# Changes to a minibinder against an ArsR family regulator

The target was an ArsR family transcriptional regulator from Gammaproteobacteria: MQQTEIEIKDMLARASEASVFLKALSNENRLIILCNLLQDELSVGALNERVLLSQSALSQHLAVLRKDGLVTTRRDSQTIFYSIADPRVKELIQTLHDLFCAD

The starting design was a 74-residue minibinder: SISSRALSIFARYFTRAARRAAESGGSFDLDEFIDDIFDEAEEDGELEFLPSPRDSRNARRLFRAIFRRFFGRR

Co-folded model of the target and the binder:
């Protein structure tokens, strides 16, 4: 077995997954949404109080994040809460904070 | 912001750099891989959003962290 060859082939095979993940995160509004979800889940209303977007634009960004598996939802009565679903997102957001600092 | 644009660069150039690394047949070096991405992006004029050496270093650290998360260890 050749671990170096397998690692390179794994890299190419997962390049599409990495590209989708990175493209979903290469939007400033989606990064801000994810930053607000870092500590806890939030409803759409609570997110809208923290993000300067129309309600429809926020919903569209959340739909992109959900479709790509980056966030998930939980229902509590008539309220839907969003939270980060992919642990790689939490680590990436923390890395961005560490490297670029809060301005 | 710098963060979102750095992520866009990595996403855009990653697959081409990965193909070049696979075709080279040599041992893989992550720093050379990241350099390859930045060299191509610079040739294309895509690095103008990184106005300082600190921003460039932080973008490289970000790429390294992403790579380790996706491809580090099995």
């Amino acid at each position: 077995m050749q671990q170096t060859e397998i690692e390179i082939k794994d890299m190419l095979a997962r390049a599409s997954e990495a590209s989708v993940f990175l493209k979903a995160l290469s939007n400033e509004n989606r990064l801000i949404i994810l930053c607000n979800l870092l500590q806890d889940e939030l409803s759409v209303g609570a997110l809208n109080e923290r993000v300067l977007l129309s309600q429809s634009a926020l919903s569209q960004h959340l739909a992109v994040l959900r479709k790509d598996g980056l966030v998930t939802t939980r229902r509590d009565s008539q309220t839907i809460f969003y939270s980060i679903a992919d642990p790689r997102v939490k680590e990436l957001i923390q890395t961005l904070h560490d490297l670029f600092c809060a301005d | 912001s710098i963060s979102s644009r750095a992520l866009s660069i990595f996403a855009r150039y990653f697959t081409r750099a990965a193909r070049r690394a696979a075709e080279s047949g040599g041992s893989f070096d992550l720093d050379e891989f990241i350099d390859d991405i930045f060299d191509e992006a610079e040739e294309d004029g895509e690095l103008e959003f990184l106005p300082s050496p600190r921003d460039s270093r932080n973008a490289r650290r970000l790429f390294r962290a992403i790579f380790r998360r996706f491809f580090g260890r099995r």

The site was a largely helical, hydrophobic surface with charged edges. Binder helix 1 lay along the target from Met11 to Leu31, while helix 3 shared part of that stretch and also covered target Arg88 to Phe100. All structures and binding effects described here were computed rather than measured.

Round 1. Variant A59V was predicted to enhance affinity and became the current lead. On binder helix 3, Ala59 had only grazed target Phe100, whereas valine packed against it. The two extra methyl groups probably filled space beside the aromatic ring.

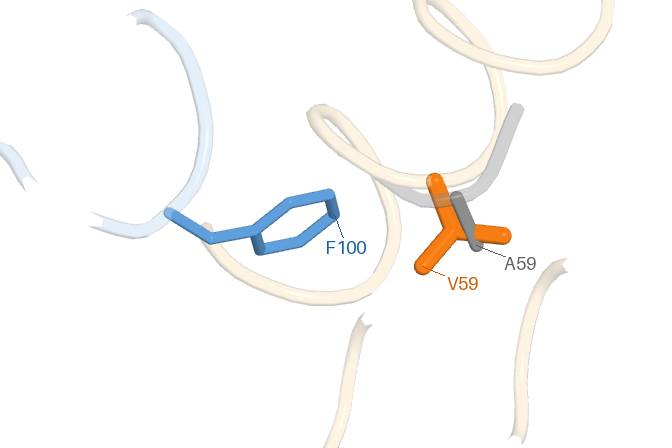
A59V beside target Phe100, with the old side chain gray, the new one orange and the target blue. In every panel, a dashed line is a polar contact in that particular model; the text goes by what most predictions agree on, which may be fewer bonds.

Round 2. S1K greatly weakened predicted binding and was dropped. At the binder's N-terminus, Ser1 had hydrogen-bonded to target Glu28. Lysine hardly touched that glutamate despite its complementary charge, and binder Leu7 lost target Leu92. A short polar group apparently suited this geometry better.

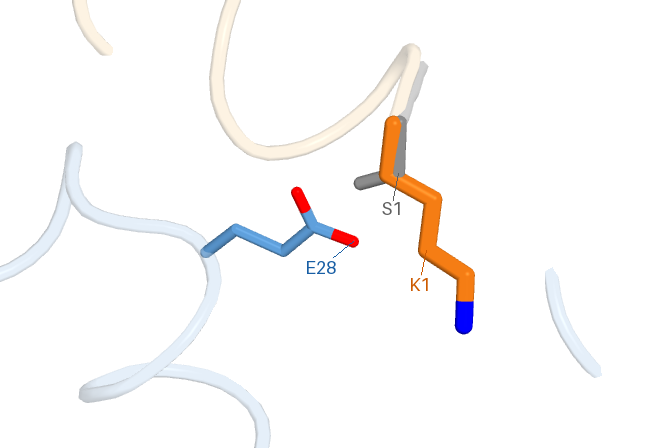
S1K beside target Glu28.

Round 3. In the calculations, F10R, A11Q and N58K together appeared to compromise binding severely and were discarded. Binder Phe10 and Ala11 had rested on target Leu22, while binder Asn58 had touched target Leu99 and Phe100 and hydrogen-bonded to the leucine's backbone. The variant could not be placed reliably. Long polar side chains plausibly suited these hydrophobic patches poorly, though no single change could be blamed.

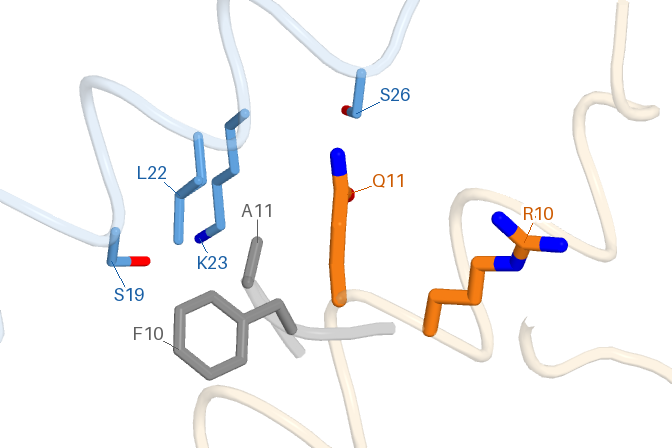
A11Q and F10R laid onto the earlier design's pose, with target Ser19, Leu22, Lys23 and Ser26.

Round 4. With S4V and F14P present, the binder's hold was expected to tighten, and both were kept. On helix 1, Val4 retained serine's contacts with target Ser26 and Asn27 and added Glu28. Binder Pro14 sat on target Ala15, as phenylalanine had. Elsewhere, binder Ala18, Leu62 and Phe63 gained contacts while Ser3 and Leu7 lost some, suggesting a resettling that could have come from either change.

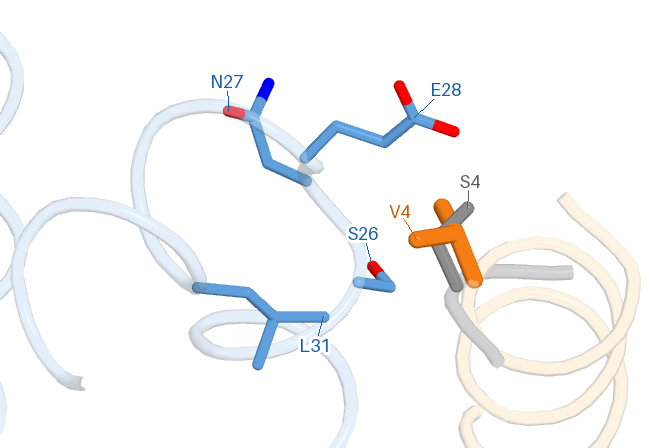
S4V with target Ser26, Asn27, Glu28 and Leu31.

Round 5. Binding was computed for P14F, R19L and F67Y, which together hurt it badly and were dropped. The restored binder Phe14 met target Leu22 rather than Ala15, and binder Leu19 settled against target Leu12. Binder Tyr67 lost phenylalanine's contacts with target Ala18 and Leu22. Binder Ser1 and Leu7 also lost contacts around target Leu25 to Glu28, so helix 1 may have shifted.

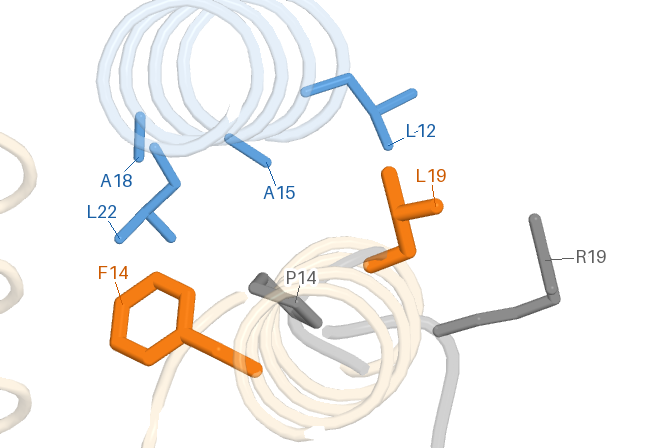
P14F and R19L with target Leu12, Ala15, Ala18 and Leu22, the old binder laid onto the new pose.

Round 6. The variant carrying F10W and R61L was predicted to have much lower affinity and was set aside. Binder Trp10 engaged target Leu22 more than phenylalanine had, and binder Leu61 kept arginine's contact with target Leu99. Binder Leu7 regained target Leu31, but binder Ala18 and Phe63 lost target Met11 and Leu22, respectively. These modest exchanges did not explain so large a decline.

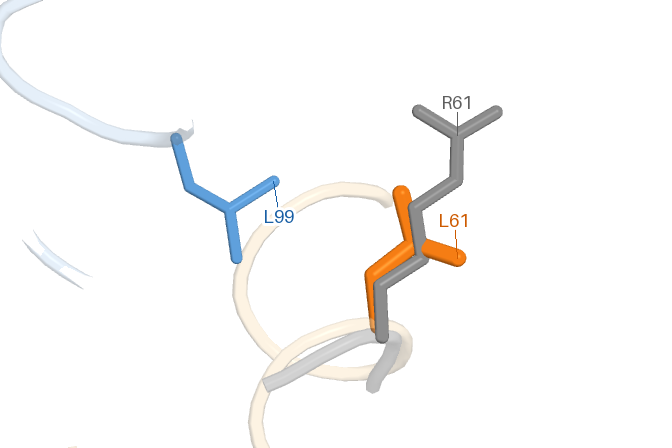
R61L beside target Leu99.

Round 7. I66R sharply weakened modelled binding and was not kept. On helix 3, Ile66 had nestled among target Phe21, Leu22 and Leu92; with arginine, no dependable binding arrangement emerged. The likely cost was burying a charge in a hydrophobic pocket.

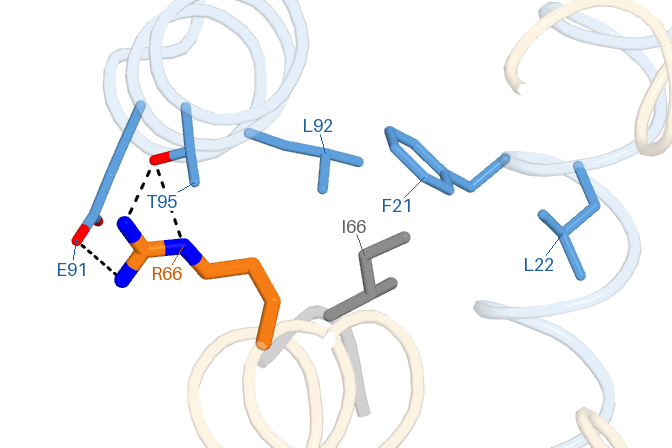
I66R with target Phe21, Leu22, Glu91, Leu92 and Thr95.

Round 8. According to the predictions, F10L appeared to compromise binding, so the current lead stood. Leucine packed against target Leu22, which binder Phe10 had only brushed. Binder Leu7 regained target Leu92, binder Leu62 traded target Thr95 for Leu99, and binder Phe63 lost target Leu22. This mixed picture offered no clear cause.

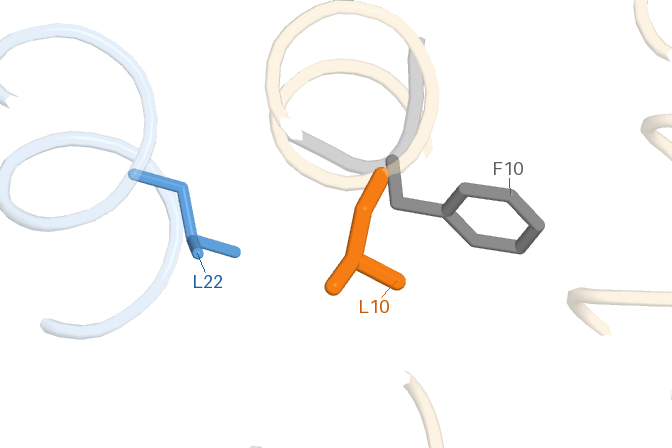
F10L beside target Leu22.

Round 9. With R69L present, the binder's hold was expected to stay about the same, and the current lead remained. Leucine on helix 3 preserved the packing against target Arg88 and Glu91 but gave up the salt bridge to Glu91. That ion pair apparently added little net benefit, as is common near solvent.

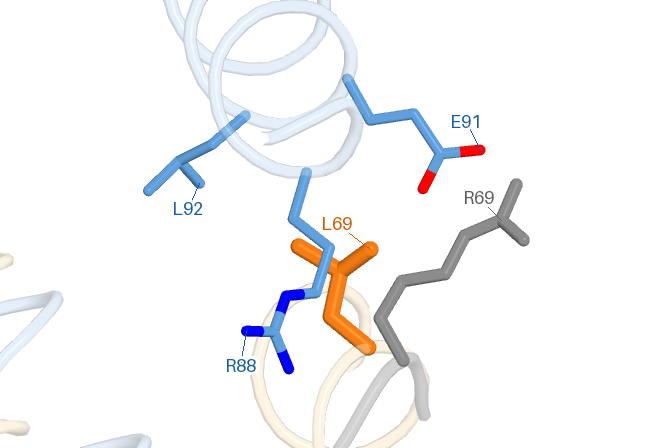
R69L with target Arg88, Glu91 and Leu92.

Round 10. Binding was modelled for F70A, which hurt it greatly and was discarded. Near the end of helix 3, Phe70 had contacted target Glu17, Ala18, Phe21 and Arg88, bridging two segments distant in sequence. The alanine variant had no trustworthy placement, presumably because a methyl group could not fill the ring's space.

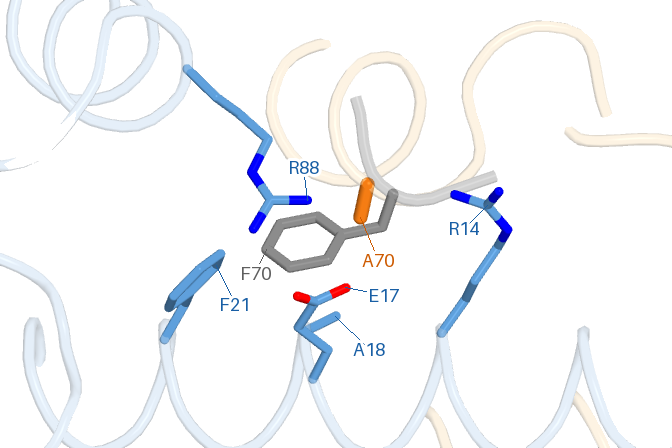
F70A with target Arg14, Glu17, Ala18, Phe21 and Arg88.

Round 11. Variant A65R was predicted to raise affinity and became the current lead. Binder Ala65 had scarcely reached target Glu91; arginine lay against Glu91 and Thr95 and hydrogen-bonded to the threonine. Unlike the pocket around neighbouring binder Ile66, this polar rim seemed to welcome a long, charged side chain. Among other shifts, binder Phe70 gained a backbone hydrogen bond with target Arg14, while binder Ile2 lost target Phe100.

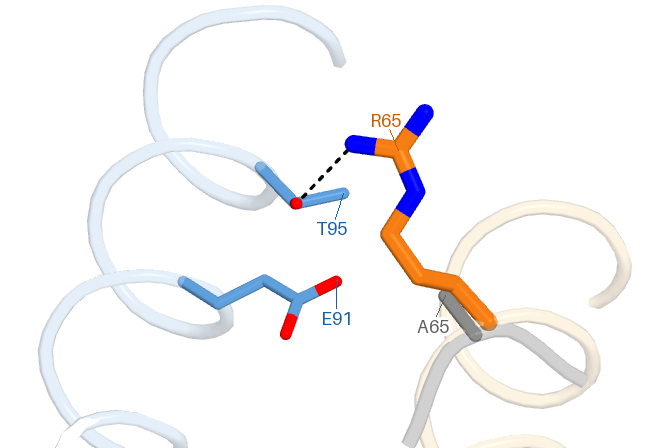
A65R with target Glu91 and Thr95.

Round 12. L30A, F67Y and R69L together strengthened predicted binding, and all were carried forward. Position 30, on binder helix 2, had no stable target contact before or after, and binder Tyr67 gave up phenylalanine's contact with target Leu22. Binder Leu69 again lost the salt bridge but now also reached target Leu92. Binder Ile2, Phe10 and Ala22 gained hydrophobic contacts as Pro14, Phe28 and Phe33 lost some. R69L alone had been neutral in an earlier lead, so the credit stayed with the combination.

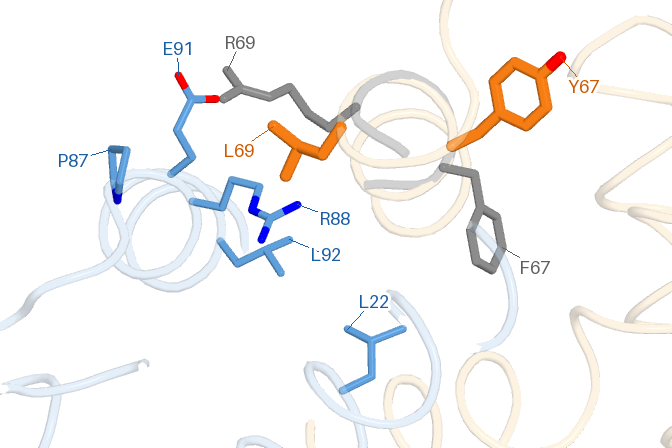
R69L and F67Y with target Leu22, Pro87, Arg88, Glu91 and Leu92.

Round 13. In the calculations, V4T, A11R and R19E appeared to compromise binding heavily, and none was kept. Binder Thr4 added a hydrogen bond to target Glu28. Binder Arg11 still touched target Leu22 and Lys23 but lacked alanine's backbone hydrogen bond with target Ser19. Binder Glu19 lost arginine's contact with target Leu12, and binder Glu23 left target Ile8. Together, the changes may have disturbed the seating of helix 1.

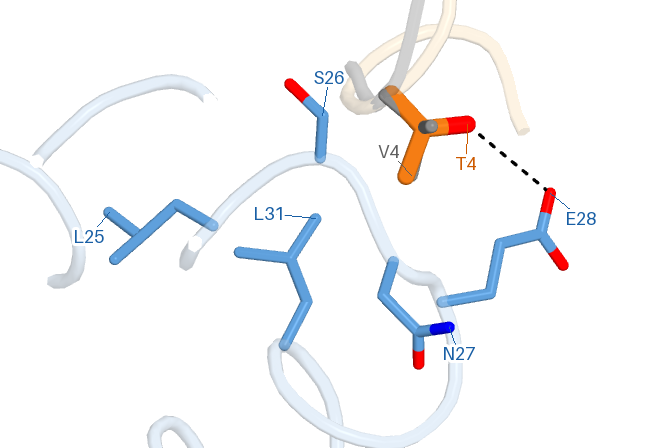
V4T with target Leu25, Ser26, Asn27, Glu28 and Leu31.

Round 14. With A18I, E23Q and F33T present, the hold was expected to loosen greatly, so the current lead stood. Binder Ile18 reached target Leu12 as well as Met11, but binder Gln23 lost target Ile8, and binder Thr33 lost a faint contact with target Met11. Binder Phe28 gained contacts while Ala22 and Leu69 lost some. Crowding at the interface or a weakened binder core was possible, but neither was isolated.

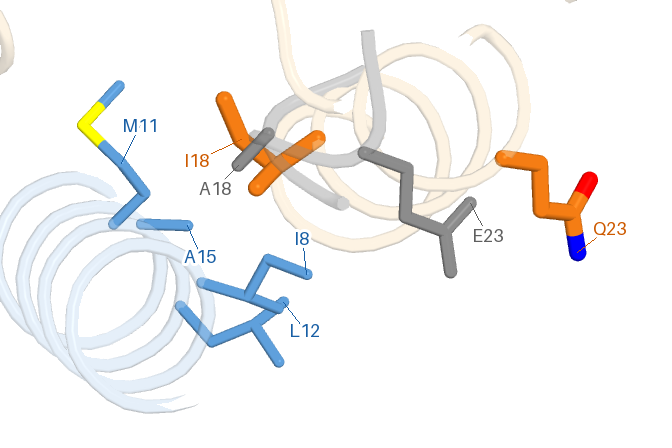
A18I and E23Q with target Ile8, Met11, Leu12 and Ala15.

Round 15. Binding was computed for R19M, which neither helped nor hurt appreciably and was not adopted. Methionine on helix 1 lay against target Leu12 just as arginine had, suggesting that this contact used the side chain's nonpolar stem rather than its charge.

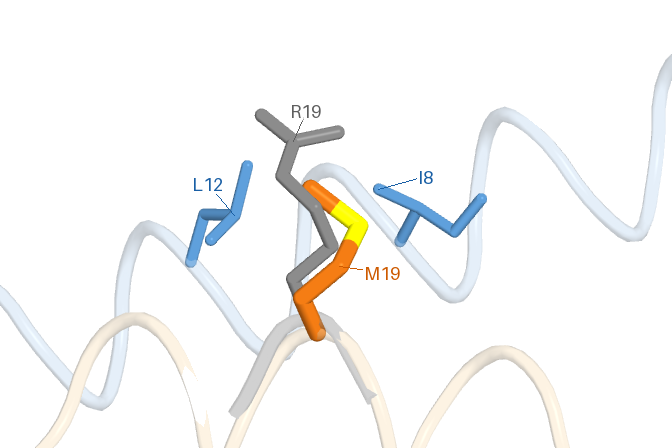
R19M with target Ile8 and Leu12.

Round 16. F10L, made again in the current lead, greatly weakened predicted binding and was dropped. This time binder Phe10 had been seated on target Leu22, and leucine only skimmed it. Binder Arg19, Ala22 and Glu23 lost target Leu12, Met11 and Ile8, respectively, although binder Phe28 regained Met11. Since leucine fared worse whether it gained or lost the Leu22 contact, the ring may have helped position helix 1.

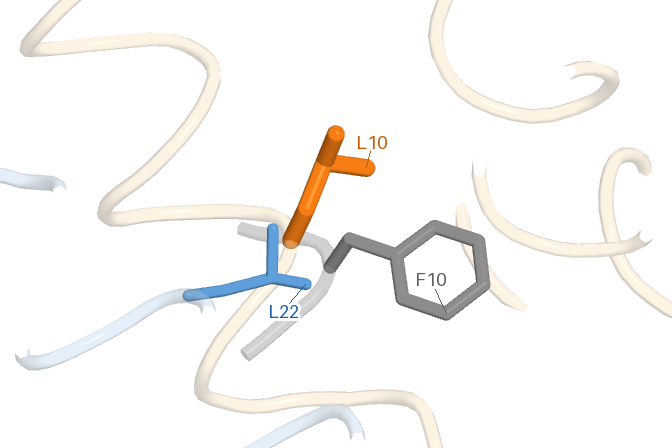
F10L with target Leu22.

The best design came from round 12 and carried S4V, F14P, L30A, A59V, A65R, F67Y and R69L. It was predicted to bind far better than the start, with a confidently modelled interface.

Its sequence was: SISVRALSIFARYPTRAARRAAESGGSFDADEFIDDIFDEAEEDGELEFLPSPRDSRNVRRLFRRIYRLFFGRR

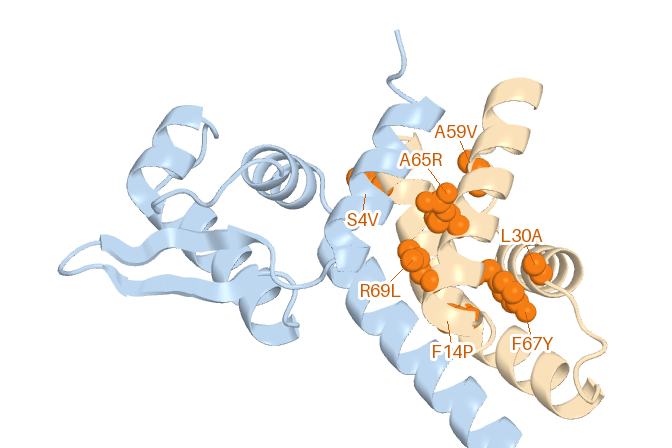
The final complex, with the target pale blue, the binder pale orange and side chains that differ from the start as orange spheres.

For this target, the predictions favored a hydrophobic centre with polar contacts at its edges. On binder helix 3, that meant valine at 59 against target Phe100, isoleucine at 66 against target Leu22 and Leu92, and an aromatic ring at 70 beside target Phe21. On helix 1, phenylalanine was preferred at 10, while Val4 and Pro14 were supported only as a pair. At the edges, the predictions favored a short hydrogen-bonding residue at binder position 1 for target Glu28, and arginine at 65, which ended up salt-bridged to target Glu91. Binder positions 19 and 69 tolerated nonpolar replacements for arginine. The changes to avoid were a charge at 66, smaller side chains at 10 or 70, and lysine at 1. Long polar residues at 11 were also suspect, though they were tried only alongside other changes.